# A helical minibinder against a DUF429 domain-containing protein

The target is a DUF429 domain-containing protein from the TACK group.

Target sequence: MKFLGLDLSASSRRPTGYCILKADLTCSVGLVWSDEEIVRVCIESKPTIVAIDSPLTSSRRHFRACDLEARRRGFKVLPLTFPAMRELTARGIKLRVELSSLGFKVIEVFPTGAFIALSLTPPKRSLPEAVEGLRSLGLKLPSNVSVHEADAAMSAYVAYKYSKGEVELLGDPSEGVIVIPKTVKSS

Starting binder: QQSSSLAEMIRIALKRLRALLSSPDPGSAEAREKIAVLATLIARFIRSLVAEARRRRRSRRQQ

The predicted pose of the binder on its target:
Amino acid sequence: MKFLGLDLSASSRRPTGYCILKADLTCSVGLVWSDEEIVRVCIESKPTIVAIDSPLTSSRRHFRACDLEARRRGFKVLPLTFPAMRELTARGIKLRVELSSLGFKVIEVFPTGAFIALSLTPPKRSLPEAVEGLRSLGLKLPSNVSVHEADAAMSAYVAYKYSKGEVELLGDPSEGVIVIPKTVKSS
Amino acid sequence: QQSSSLAEMIRIALKRLRALLSSPDPGSAEAREKIAVLATLIARFIRSLVAEARRRRRSRRQQ
């Protein structure tokens, strides 16, 4: 089984990080720009689950139920009505529809929330600590991983946890669900 | 980004299209929407394949 994580940018003028994660936690990372390149990575790697760091549903409201649940947990989630968020959401929905039509399973993830749920440091706060955190989870990352690739690696890891049922679902399936890994409990 | 990669993308999209057309209700609104999406993807992949072939010809002629 393979898991693809995407740190989607609002437009093709900015890089999208990707991570292809295997079930043994070996992984490869990289940067792509266009939607065609993203689809090509999906076709070539044949992931069981594609995890996208983007809203994959729209709403007439500023926030979906999943966004409000994330905000109640203290995460800084921007309104869907912000211009940059509108652009990102439109791209994410288009990719979800295209990938789903090609037969891929697609989930919405939030890698910053995933890092925090696992008691790890997000890459935008400290890239060295984020990479160390990902390696402590067992990910076999290459050298010189960027912020985009680190976020993509966590996104792929969430897809891996999703396949094992080790996740929480924020929100309502009728208007959008964000997948977050469960906090590990000693019991 | 090789022509073989684009050809594989076309093959996968055509396989999915064939599966939808063979489904119990290919005329449903959901099926028609997916068919339209796949047709658009196939057209885009073909245009990219043609553009790539033209670039390769120009590169060979300029040597």
């Amino acid at each position: 089984m393979k898991f693809l994580g995407l740190d989607l940018s609002a437009s093709s003028r900015r890089p999208t990080g990707y991570c292809i994660l295997k079930a043994d936690l070996t992984c490869s990372v990289g940067l792509v720009w266009s939607d065609e390149e993203i689809v090509r990575v999906c076709i070539e790697s044949k992931p069981t689950i594609v995890a996208i760091d983007s809203p994959l549903t729209s709403s007439r409201r500023h926030f979906r139920a999943c966004d409000l649940e994330a905000r109640r947990r203290g995460f800084k989630v921007l309104p869907l009505t912000f211009p940059a968020m509108r652009e990102l959401t439109a791209r994410g929905i288009k990719l979800r529809v295209e990938l789903s039509s090609l037969g891929f399973k697609v989930i919405e993830v939030f890698p910053t929330g995933a890092f925090i749920a696992l008691s790890l440091t997000p890459p935008k706060r400290s890239l060295p600590e984020a990479v160390e955190g990902l390696r402590s989870l067992g990910l076999k990352l290459p050298s010189n991983v960027s912020v985009h690739e680190a976020d993509a690696a966590m996104s792929a890891y969430v897809a891996y946890k999703y396949s094992k049922g080790e996740v929480e679902l924020l929100g309502d399936p009728s208007e959008g669900v964000i997948v977050i890994p469960k906090t590990v409990k000693s019991s | 980004q090789q022509s073989s990669s684009l050809a594989e993308m076309i093959r996968i999209a055509l396989k999915r299209l064939r599966a939808l057309l063979s489904s119990p209700d290919p005329g449903s609104a959901e099926a028609r929407e997916k068919i339209a999406v796949l047709a658009t993807l196939i057209a885009r992949f073909i245009r990219s394949l043609v553009a790539e072939a033209r670039r390769r010809r120009r590169s060979r002629r300029q040597q």

All structures and binding effects described here were computed, not measured.

## The N-terminus and the nonpolar face

Q1L likely made the binder tighter than the starting design. Neither glutamine nor leucine at this terminal loop position held a steady contact with the target, so the contacts did not explain the gain. The edit was kept.

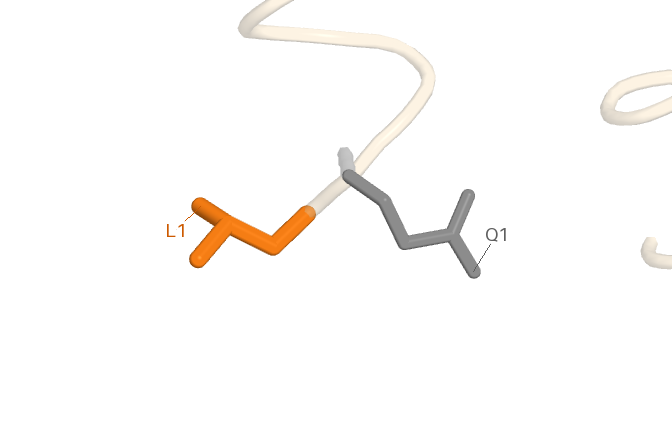
Q1L, with no target residue near enough to draw; close-ups show old side chains gray, new ones orange and target residues blue. Throughout, dashed lines are the polar contacts of just the one model drawn; some don't hold up in repeat predictions, and the text doesn't count them.

M9H/R16L was predicted to weaken binding greatly. In the binder's first helix, M9 had lain against target E36, V39, R40 and I43, while R16 touched target L102 and hydrogen-bonded to the backbone of S101. The mutant could not be placed reliably. Histidine is more polar and less flexible than methionine, and leucine cannot make that hydrogen bond, so either edit could have been responsible.

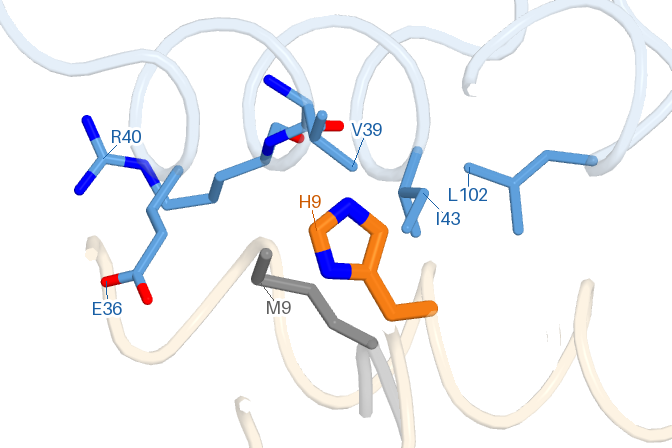
M9H beside target E36, V39, R40, I43 and L102, overlaid on the earlier pose.

L41V strongly destabilized the modelled complex. L41, in the binder's second helix, had rested on target E98 and L102; with valine, no dependable binding mode emerged. Valine is also hydrophobic, but shorter and less suited to helices, which suggested that leucine's shape mattered here.

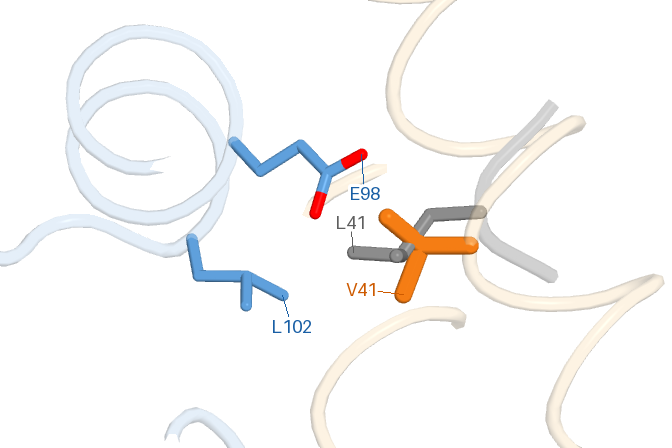
L41V with target E98 and L102.

## Around target E98

Adding E8R/R44S to the best design so far improved its predicted grip. Binder R44 had formed a salt bridge with target E98 but sat near the like-charged K94; serine gave up both and only brushed E36. In the first helix, E8 had grazed target I43, and R8 grazed I43 and E44. Relief of repulsion near K94, or a positive charge near E44, may have outweighed the lost bridge. Both edits were kept.

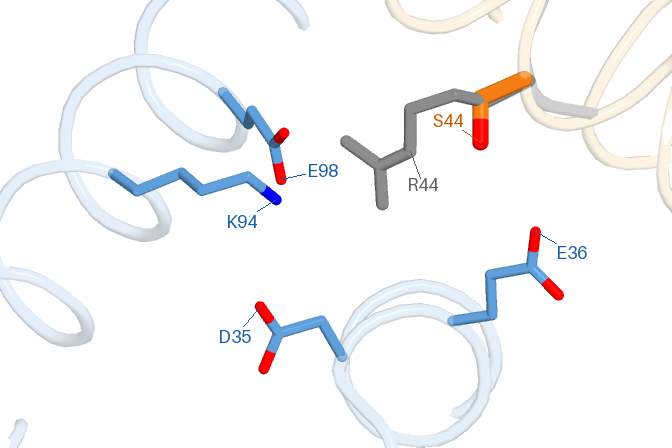
R44S with target D35, E36, K94 and E98.

The L38H/L41M mutant was predicted to bind far worse. These second-helix leucines had shared target L102, with L38 also meeting S101 and L41 meeting E98. The mutant had no trustworthy placement. A polar ring and a more flexible chain probably covered this patch less well, though their effects could not be separated.

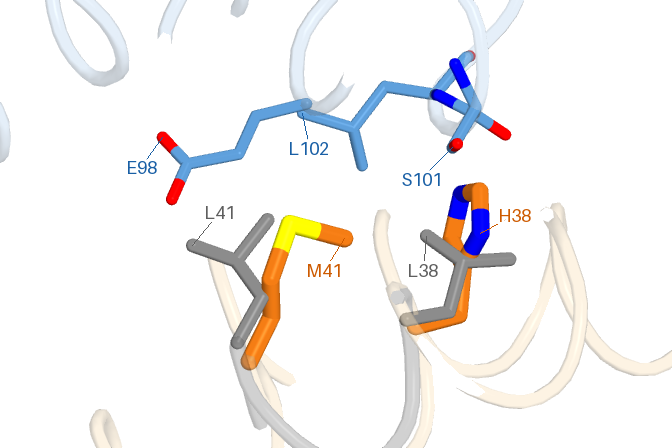
L38H/L41M beside target E98, S101 and L102, overlaid on the earlier pose.

## Around target E36

The reversion L1Q left a weaker binder in the prediction. In the best design so far, L1 now lay against target E36, E37 and R40. Glutamine lost these contacts, and a new one between binder L6 and target E36 evidently did not compensate. Leucine may have suited the nonpolar stems of those charged side chains, and it stayed.

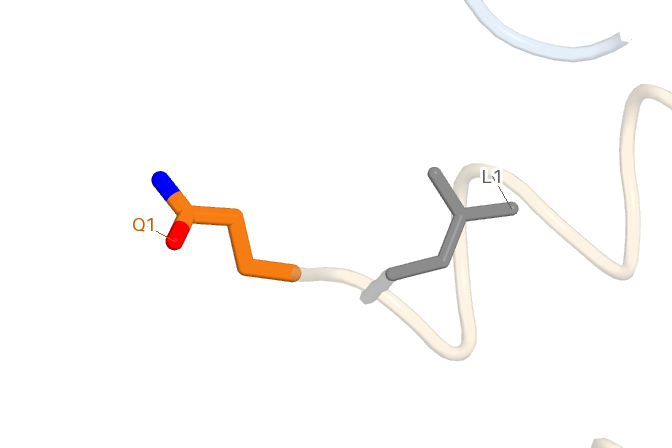
L1Q, with no target residue near enough to draw.

L6E/K34R likely made the binder much looser. L6, in the first helix, had lightly touched target E36, and K34, in the second, had leaned on target S101. The mutant's position was uncertain. Glutamate may have been repelled by E36, or the bulkier arginine may have fitted poorly beside S101.

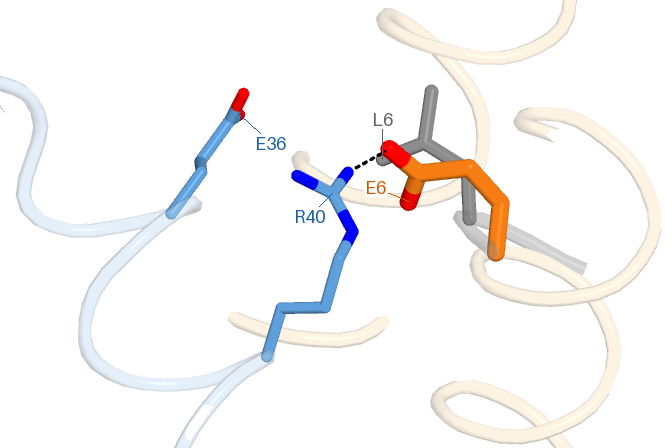
L6E with target E36 and R40.

## Side-chain size along the helices

V37Y/F45W sharply weakened predicted binding. On the second helix, V37 had nestled against target V97, E98 and S101, and F45 against E36. Both replacements were larger, and no convincing complex formed. Crowding at either site was a plausible cause.

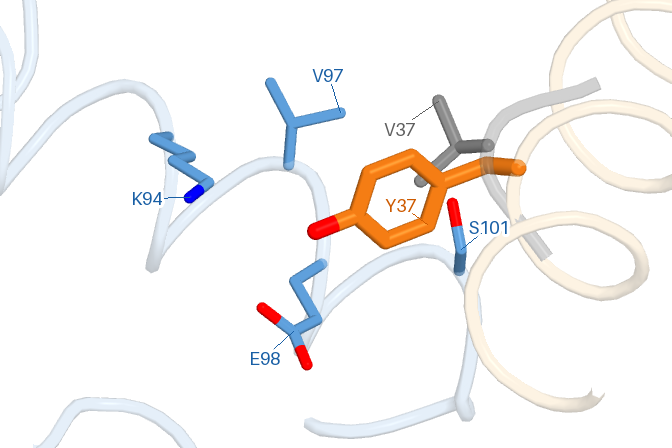
V37Y with target K94, V97, E98 and S101.

R8Y/L38H was computed to destabilize the complex severely. Binder R8 had only skimmed target I43 and E44, whereas L38 had sat against S101 and L102. The mutant could not be positioned with confidence. This second setback involving L38H cast suspicion on a polar ring beside L102, but that edit was never tested alone.

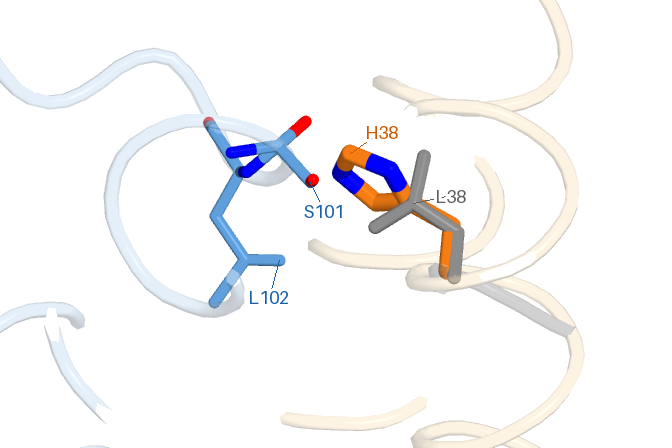
L38H beside target S101 and L102, overlaid on the earlier pose.

Introducing I12V/A39R strengthened the predicted hold on the target. In the first helix, the smaller V12 preserved the hydrophobic contact that I12 had made with target I43. Binder position 39, in the second helix, had no lasting contact as alanine or arginine. The contacts gave no reason for the gain, and both edits were carried forward.

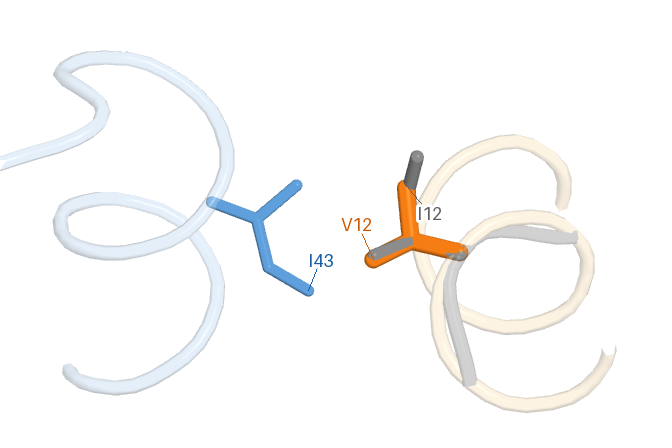
I12V with target I43.

## The contact patches and their periphery

The S23A/V37T mutant was expected to bind about as well as the best design so far. Binder position 23, in a loop, engaged the target in neither form. T37 retained valine's contacts with target V97, E98 and S101, probably because the two side chains are nearly the same shape. Neither edit was kept.

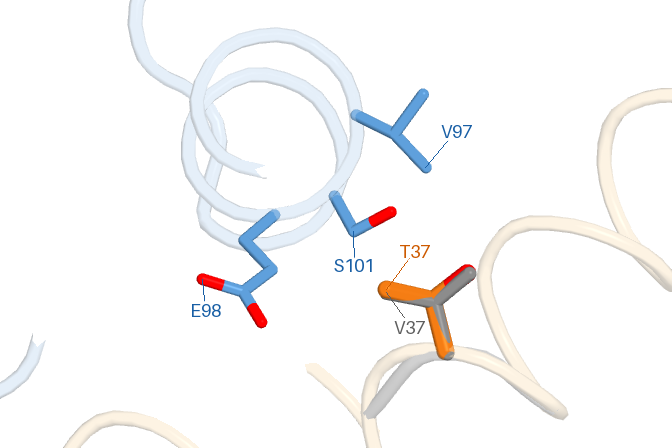
V37T with target V97, E98 and S101.

M9Q/L41I gave a far weaker binder in the prediction. The edits replaced the methionine spanning target E36, V39, R40 and I43 and the leucine on E98 and L102, and no reliable arrangement remained. Glutamine, like histidine earlier, brought polarity to a partly hydrophobic patch, while isoleucine, like valine, branches next to the backbone. Either change might have sufficed.

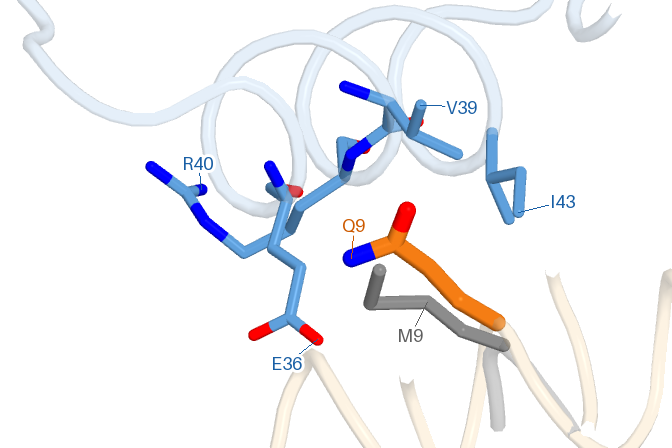
M9Q beside target E36, V39, R40 and I43, overlaid on the earlier pose.

E33L/V37T likely left the binder neither tighter nor looser. In the second helix, E33 had made no steady contact, and L33 just reached target V97, while T37 again touched V97, E98 and S101. The added hydrophobic contact was perhaps too marginal to matter, and the pair was dropped.

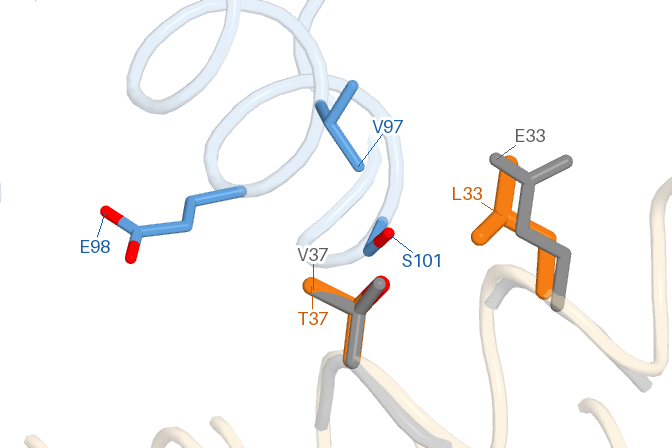
E33L/V37T with target V97, E98 and S101.

L14S/V37T had essentially no effect on predicted binding. Position 14, in the binder's first helix, had no persistent target contact before or after, and T37 preserved valine's partners once more. Position 37 thus seemed to tolerate a hydroxyl group on a compact side chain. The mutant was not adopted.

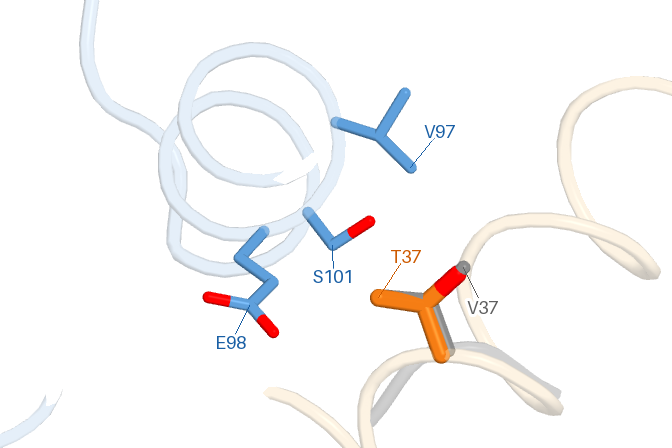
V37T with target V97, E98 and S101.

With S3I/I35K, the stability of the modelled complex was about unchanged. Neither position, in the first and second binder helices respectively, contacted the target steadily in either form. Binder R8 settled more closely against target I43, without apparent benefit, and the edits were not retained.

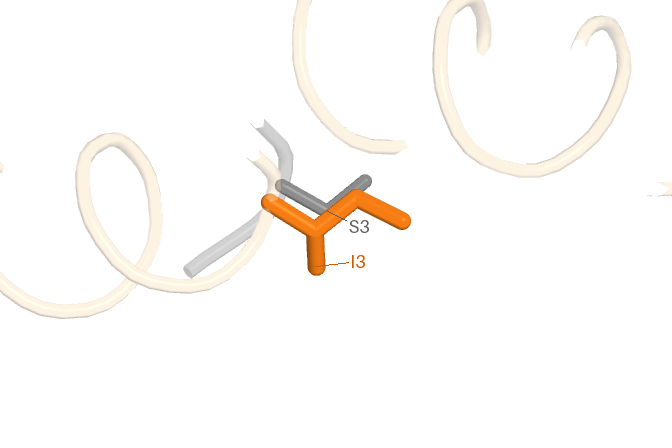
S3I, with no target residue near enough to draw.

## The interface as a whole

The best design overall carried Q1L/E8R/I12V/A39R/R44S. It was predicted to bind far better than the starting design, through a confidently modelled interface.

Final binder: LQSSSLARMIRVALKRLRALLSSPDPGSAEAREKIAVLRTLIASFIRSLVAEARRRRRSRRQQ

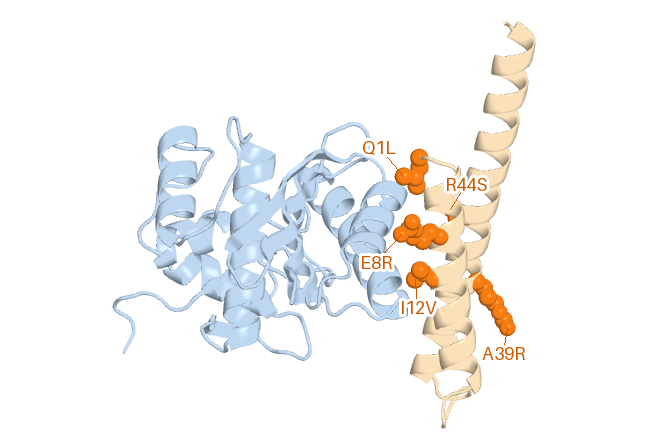
The final complex, with the target pale blue, the binder pale orange and side chains changed from the start as orange spheres.

The predictions favored nonpolar coverage of two helical patches on the target. On the patch from E36 to I43, they favored binder leucine at 1, methionine at 9 and a small hydrophobic residue at 12, supported by S5 against R40, and by F45 and a hydrogen bond from S48 at E36. On the patch from V97 to L102, they favored binder leucines at 38 and 41 and compact valine or threonine at 37, with K34 against S101 and R16 hydrogen-bonded to its backbone. The salt bridge to target E98 appeared dispensable.

The clearest thing to avoid was replacing binder L41, since valine alone caused a large predicted loss. Paired edits also argued, less decisively, against polar residues at 9 or 38, larger rings at 37 or 45, and an acidic residue next to target E36.